Interviewer: A proline sits just ahead of the target's glycine-tipped tail, in the middle of the site this nanobody covers. The target is the molybdopterin synthase sulfur carrier subunit from Cellulomonas.

Target sequence: MTATMLLPAVLAGRAGGARTLHVTGATIAEVLEHVGAEHADLVEVIRGREGLSRYVNVYVNEVDVRGSGGLDTPVAAGDEIAVIPAVAGG

Starting nanobody: DVQLVESGGGLVQPGGSLRLSCAASGFTESLSFMGWFRQAPGKEREFIGAIIIENGKTYYAVSEKGRFTISRDNSKNTLYLQMNSLRPEDTAVYYCAAEAVKSTSPSPFEFYEYWGQGTLVTVSS

Predicted complex (target, then binder):
């Protein structure tokens, strides 16, 4: 009942050094709640007060969730969730 | 020591195609991500898409589905952006960007450490 979350290298330090997390949850929102229980610093980059952070895009099986259900996008076992930086810095 | 240099921009008619290249040099170890952004006059840089170097999977901004394709030539260390069915609103400076694996723990807003100089694409009759 797990999906895989892929992280950019720059975020691995917020995930205990892992580039890949095994995650659970029926939606992106639930996945982020579960991940945030152990890696709050990581989730702060992904999700803000107004929903998904503008600084990253989140994909389920290479499909941007902003083009589907956003935080309500379903997640199934074996799905790949990719966190891709999507904003130029400074 | 890491450099990214874009090329291939120019003037093209609506409906046309261009292939942009991003030559990467000076890398001593793996990159995590390479990506393409663009900046139209008076606008902020807009994400187009990225490739995860390790597995070759590509990820696109929702606005660019179906017209643009990112690919990479590992033997030449070159990232490509194939742009088809170009429209006047695609006029912009196009930038290549990369994430270095060994970057410091930056602020949450500084993910891409390396940037090219940009190449101008003008779509006009």
């Amino acid at each position: 009942m797990t999906a895989t979350m892929l992280l950019p290298a720059v975020l691995a330090g917020r995930a205990g050094g892992a580039r890949t997390l095994h995650v659970t949850g029926a939606t992106i929102a639930e996945v982020l709640e579960h991940v945030g229980a152990e890696h709050a610093d990581l989730v702060e980059v992904i999700r803000g007060r107004e929903g998904l952070s503008r600084y990253v895009n989140v994909y389920v099986n290479e499909v941007d969730v902003r083009g589907s259900g956003g935080l309500d996008t379903p997640v199934a076992a074996g799905d790949e969730i990719a966190v891709i930086p999507a904003v130029a810095g400074g | 020591d890491v450099q990214l240099v874009e090329s291939g921009g120019g003037l093209v008619q609506p409906g046309g195609s261009l292939r942009l290249s991003c030559a990467a040099s000076g890398f001593t170890e793996s990159l995590s991500f390479m990506g393409w952004f663009r900046q139209a006059p008076g606008k902020e840089r807009e994400f187009i898409g990225a490739i995860i170097i390790e597995n070759g999977k590509t990820y696109y901004a929702v606005s660019e589905k179906g017209r643009f394709t990112i690919s990479r030539d590992n033997s030449k260390n070159t990232l490509y952006l194939q742009m088809n069915s170009l429209r006047p609103e695609d006029t912009a400076v196009y930038y290549c960007a990369a994430e270095a694996v060994k970057s410091t723990s930056p602020s949450p807003f500084e993910f891409y450490e390396y940037w090219g100089q940009g190449t101008l694409v003008t779509v006009s009759s």

Designer: Every structure and outcome here is computed, and none has been tested experimentally. Numbering runs sequentially along each chain, without an antibody scheme. All mutations are in the binder, and each mutant is compared with the working design, the best so far.

Interviewer: What about tyrosine 59 to threonine with tyrosine 112 to glutamate?

Designer: In CDR2, the binder's Tyr59 lies against the target's Tyr59, Glu62, Ala82 and Ile84 and hydrogen-bonds to its Glu80. In CDR3, Tyr112 rests on target Pro85 and hydrogen-bonds to its backbone. Predicted affinity falls sharply. No reliable binding arrangement emerges, and the two effects cannot be separated.

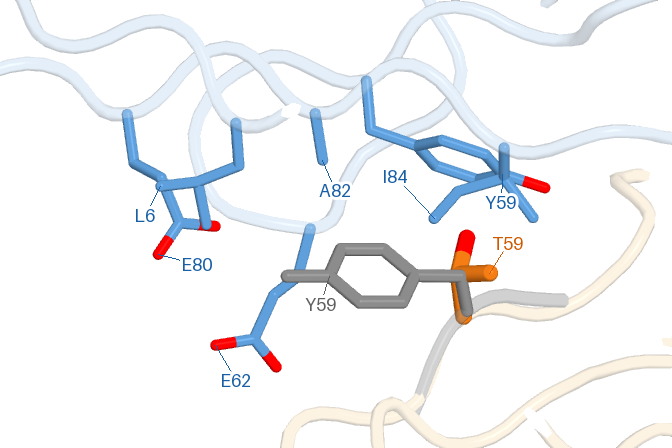
Tyrosine 59 to threonine, overlaid on the earlier pose, with the old side chain gray, the new orange, and target residues including Tyr59, Glu80 and Ile84 blue. The close-ups each come from a single predicted structure, whose polar contacts are dashed; the description keeps to bonds found in a majority of the models.

Interviewer: And threonine 104 to lysine?

Designer: This CDR3 threonine has no lasting target contact. The ranking hardly moves. Lysine finds no partner either, although binder Pro108 now meets target Arg14.

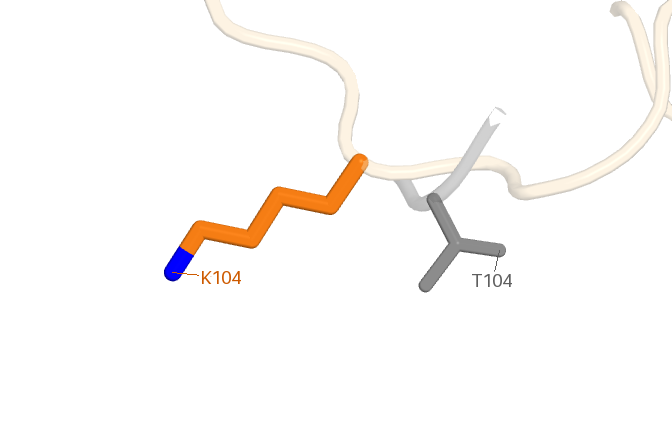
Threonine 104 to lysine, with no target residue nearby.

Interviewer: What does tyrosine 112 to histidine do?

Designer: It replaces the ring on target Pro85, and the mutant ranks lower. Histidine holds no steady contact, and binder Phe33 and Phe37 lose some packing. The smaller ring probably cannot both cover the proline and reach its backbone.

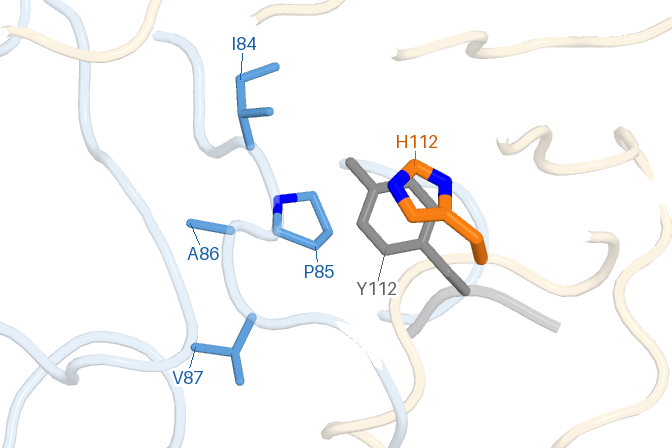
Tyrosine 112 to histidine, beside target Ile84 through Val87.

Interviewer: And tyrosine 112 to asparagine?

Designer: The same Pro85 contacts are at stake, and the modelled interface deteriorates badly. Asparagine leaves the target untouched, the binder shifts, and its Phe33 loses target Pro8 and Ile84. The tyrosine may help seat the whole binding face.

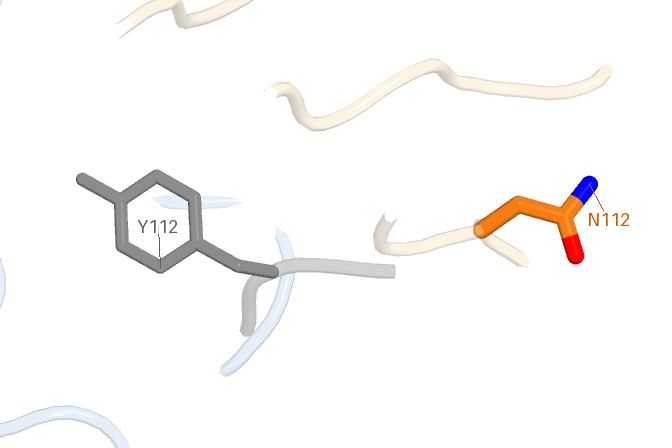
Tyrosine 112 to asparagine, with the old binder overlaid on the new pose.

Interviewer: How about lysine 57 to asparagine?

Designer: This CDR2 lysine touches target Glu62 and forms a salt bridge with target Glu80. Predicted affinity is about level. Asparagine hydrogen-bonds to both glutamates, which plausibly compensates for the lost charge.

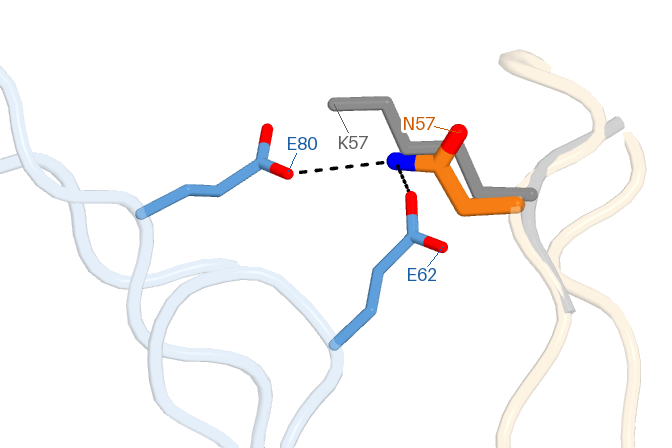
Lysine 57 to asparagine, with target Glu62 and Glu80.

Interviewer: Serine 32 to leucine, together with lysine 57 to arginine?

Designer: Ser32, in CDR1, hydrogen-bonds to target Arg19, while Lys57 pairs with target Glu80. The mutant ranks about the same. Leucine meets target Pro8 and Ala9, and arginine bridges both glutamates. Those gains may be offset by the lost serine bond and by binder Phe111 leaving target Val45.

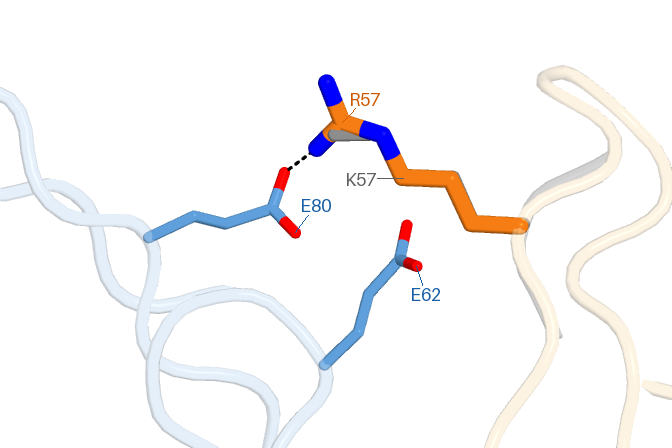
Lysine 57 to arginine, with target Glu62 and Glu80.

Interviewer: What happens with tyrosine 59 to asparagine?

Designer: That ring spans the target's strands and bonds to its Glu80. The mutant is expected to be a weaker binder. Asparagine keeps target Tyr59 and Ile84 but loses Glu62, Ala82 and Glu80, so it seems too small for this surface.

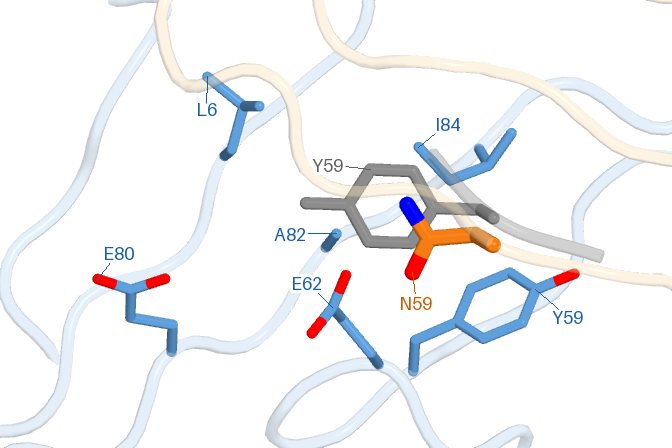
Tyrosine 59 to asparagine, facing target Tyr59, Glu62, Glu80, Ala82 and Ile84.

Interviewer: And lysine 57 to tyrosine plus threonine 58 to tyrosine?

Designer: Lys57 has its salt bridge, and neighbouring Thr58 only grazes target Glu62. The pair underperforms in silico. Both tyrosines stay by Glu62, the second only loosely, and the bridge to target Glu80 disappears. That loss may outweigh new polar contacts elsewhere, though neither mutation is isolated.

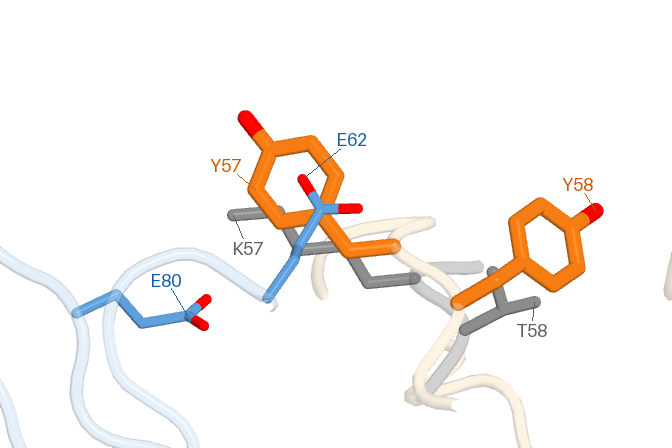
Lysine 57 and threonine 58 to tyrosines, near target Glu62 and Glu80.

Interviewer: What about glutamate 99 to methionine?

Designer: Glu99, in CDR3, lies along target Pro8, Ala9 and Val10, hydrogen-bonding to the backbone of the latter two. Predicted affinity holds steady. Methionine contacts target Pro8, Val10 and Pro85, apparently trading hydrogen bonds for nonpolar packing.

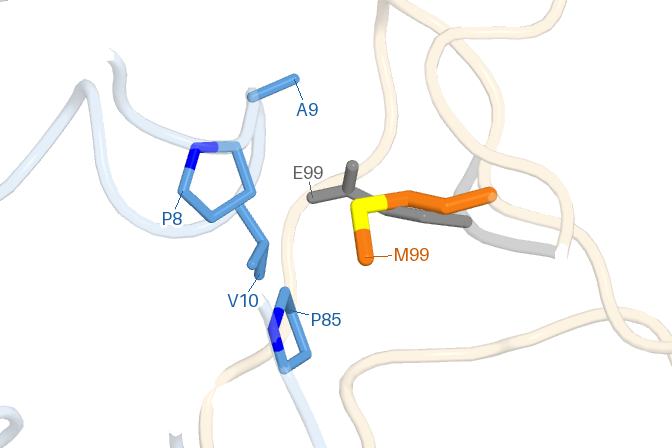
Glutamate 99 to methionine, among target Pro8, Ala9, Val10 and Pro85.

Interviewer: Tyrosine 59 to threonine with glutamate 99 to aspartate?

Designer: One original residue covers the target's strands, and the other holds its backbone at Ala9 and Val10. This mutant ranks far lower and cannot be placed reliably on the target. Shortening both side chains may remove two supports at once.

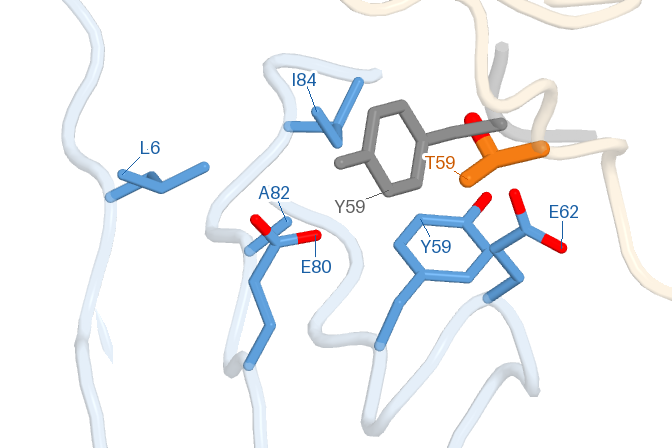
Tyrosine 59 to threonine, near target Tyr59, Glu80 and Ile84.

Interviewer: How does tyrosine 112 to lysine fare?

Designer: Without the ring on target Pro85, predicted affinity drops steeply. Lysine makes no stable contact, and binder Glu99 loses its bond to target Val10. Length alone seems no substitute for a flat ring tipped with a hydroxyl.

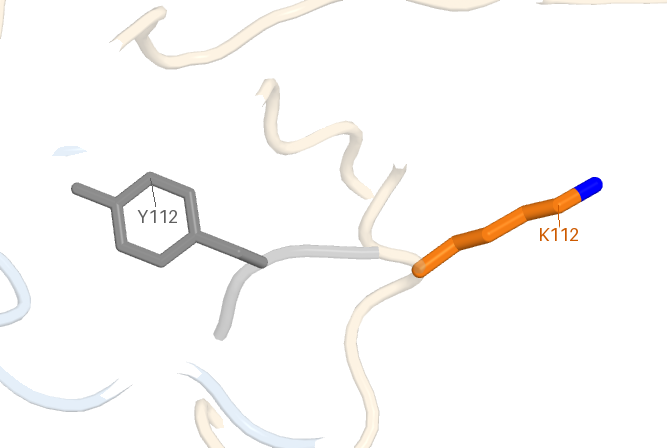
Tyrosine 112 to lysine, with the old binder overlaid on the new pose.

Interviewer: And proline 106 to methionine?

Designer: This CDR3 proline has no consistent target partner. The ranking is essentially unchanged, and methionine finds none either. The starting sequence remains the working design.

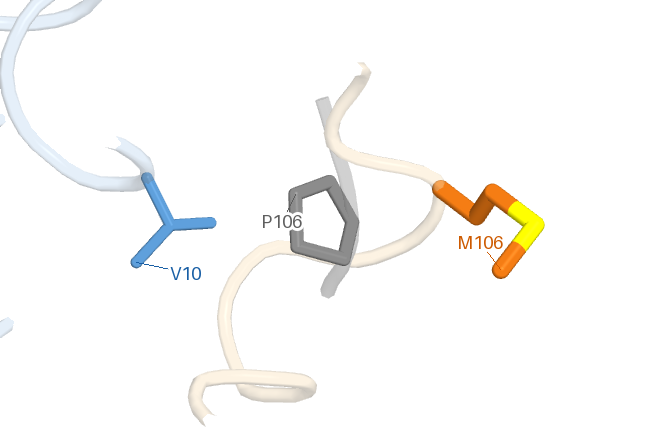
Proline 106 to methionine, near target Val10.

Interviewer: What about isoleucine 52 to tryptophan?

Designer: Ile52, in CDR2, touches target Ile84. The modelled interface improves, and this becomes the working design. Tryptophan keeps that contact and reaches target Leu6 and Leu7, so its broad ring probably covers hydrophobic surface that isoleucine leaves open.

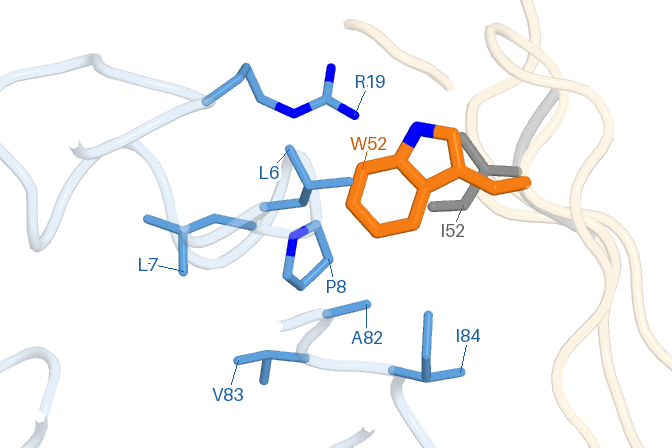
Isoleucine 52 to tryptophan, with target residues including Leu6, Leu7, Pro8 and Ile84.

Interviewer: Threonine 104 to arginine?

Designer: Thr104 still has no regular target contact, and the mutant performs about equally in silico. Arginine stays unpaired, as lysine does, suggesting that a positive charge has nothing to engage here.

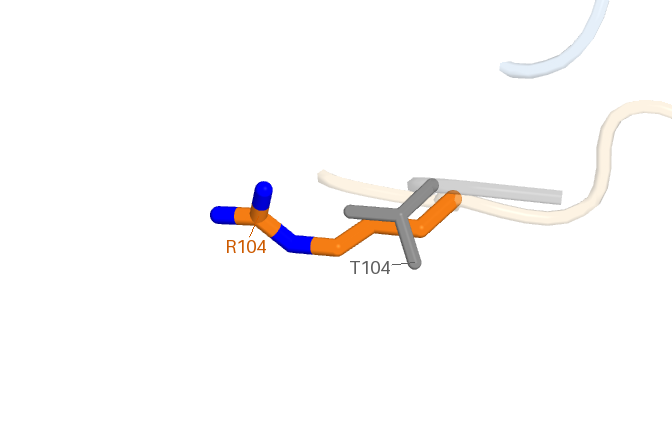
Threonine 104 to arginine, with no target residue nearby.

Interviewer: And leucine 31 to phenylalanine?

Designer: Leu31, in CDR1, makes no sustained target contact. Predicted affinity rises, and Phe31 joins Trp52 in the working design. Phenylalanine has no steady partner either, but binder Ser32 gains target Pro8 and a bond to the Ala9 backbone. Binder Val62 also reaches target Arg66, while binder Phe33 loses target Ile84. The benefit may come indirectly, through the loop's shape.

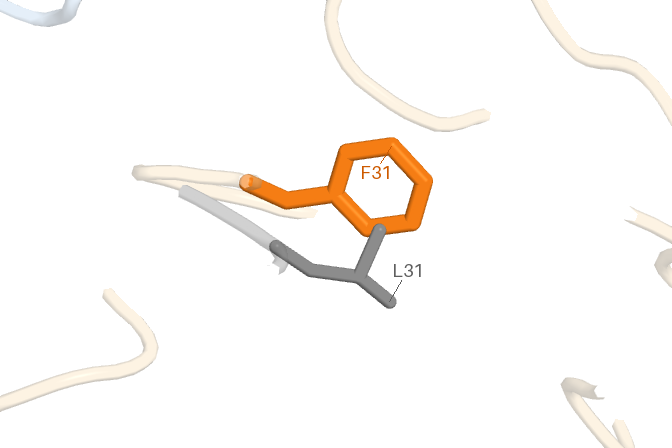
Leucine 31 to phenylalanine, with no target residue nearby.

Interviewer: What does tyrosine 112 to valine do?

Designer: Tyr112 still holds target Pro85, and the mutant is expected to bind far more weakly. Valine does not engage the target, while binder Ser32, Phe33 and Phe37 all lose contacts. A small hydrophobic group appears insufficient.

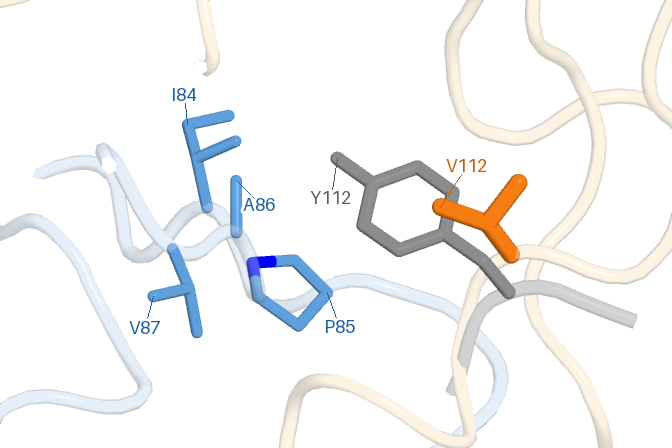
Tyrosine 112 to valine, beside target Ile84 through Val87.

Interviewer: How about alanine 100 to valine?

Designer: Ala100, in CDR3, just brushes target Val10. The mutant ranks lower. Valine skims target Ala9, whose backbone loses its bonds to binder Ser32 and Glu99. The added bulk may push those residues out of position.

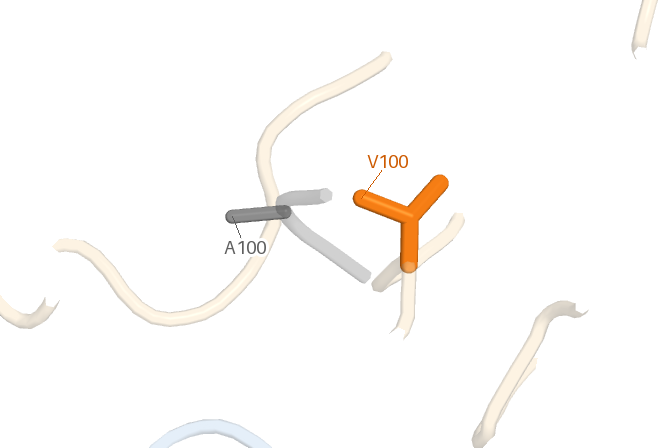
Alanine 100 to valine, with the old binder overlaid on the new pose.

Interviewer: And glutamate 99 to asparagine?

Designer: Glu99 grips the target backbone at Ala9 and Val10. The modelled interface deteriorates. Asparagine keeps no steady contact, and binder Ser32 loses target Pro8 and Ala9. Since methionine is tolerated in the starting design, reach may matter more than charge.

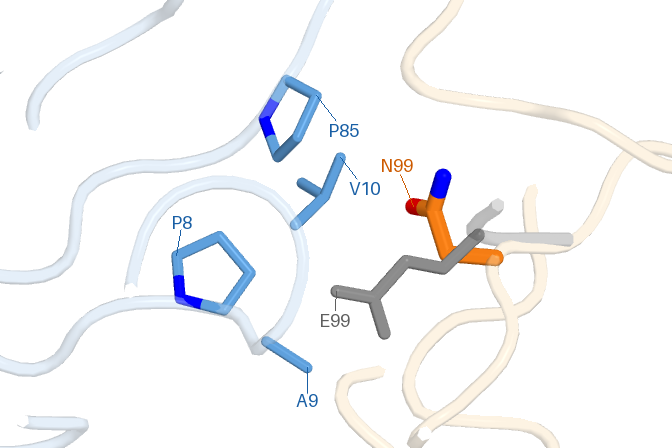
Glutamate 99 to asparagine, with target Pro8, Ala9, Val10 and Pro85.

Interviewer: Methionine 34 to isoleucine with phenylalanine 109 to asparagine?

Designer: Met34, in CDR1, has no stable target contact, and Phe109, in CDR3, leans on target Tyr55. The pair outperforms the working design in silico, and both are kept. Ile34 stays off the target, and Asn109 only skims its Tyr55 and tail. However, binder Phe33 regains target Ile84, and binder Tyr112 adds target Val87. The loops may settle better, but neither mutation can be credited alone.

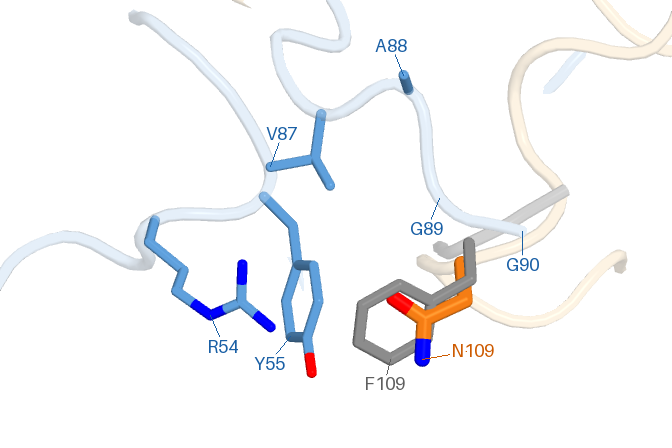
Phenylalanine 109 to asparagine, near target Arg54, Tyr55 and Val87 through Gly90.

Interviewer: Which design ranks highest overall?

Designer: The one carrying Phe31, Ile34, Trp52 and Asn109. It ranks far above the start, and its interface is predicted with confidence.

Its sequence: DVQLVESGGGLVQPGGSLRLSCAASGFTESFSFIGWFRQAPGKEREFIGAIWIENGKTYYAVSEKGRFTISRDNSKNTLYLQMNSLRPEDTAVYYCAAEAVKSTSPSPNEFYEYWGQGTLVTVSS

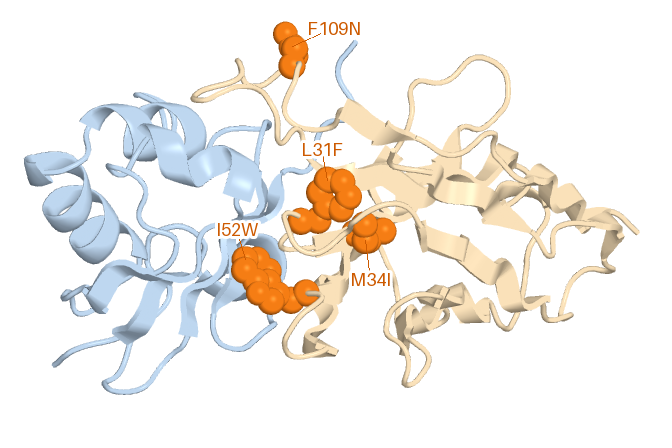
The whole final complex, with the target pale blue, the binder pale orange and the changed side chains as orange spheres.

Interviewer: So what does this target want from a binder?

Designer: The predictions favor aromatic cover over the target's stretch from Ile84 to Ala88, supplied partly by binder Phe33, Phe37, Phe47, Phe111 and Trp115. They favor tyrosine at 112 against target Pro85 and tyrosine at 59 across the strands, each combining packing with a hydrogen bond, and tryptophan at 52 to reach target Leu6 and Leu7.

Binder position 99 does best with a long side chain, such as glutamate bonding to the target's Ala9 and Val10 backbone. Position 57 suits lysine, arginine or asparagine facing the target's glutamates. Phenylalanine at 31 is favored despite lacking direct contact, as is the pairing of Ile34 with Asn109, while the changes at 104 and 106 make little difference. The predictions argue against replacing Tyr112, shortening residues 59 or 99, putting valine at 100, or placing tyrosines at both 57 and 58.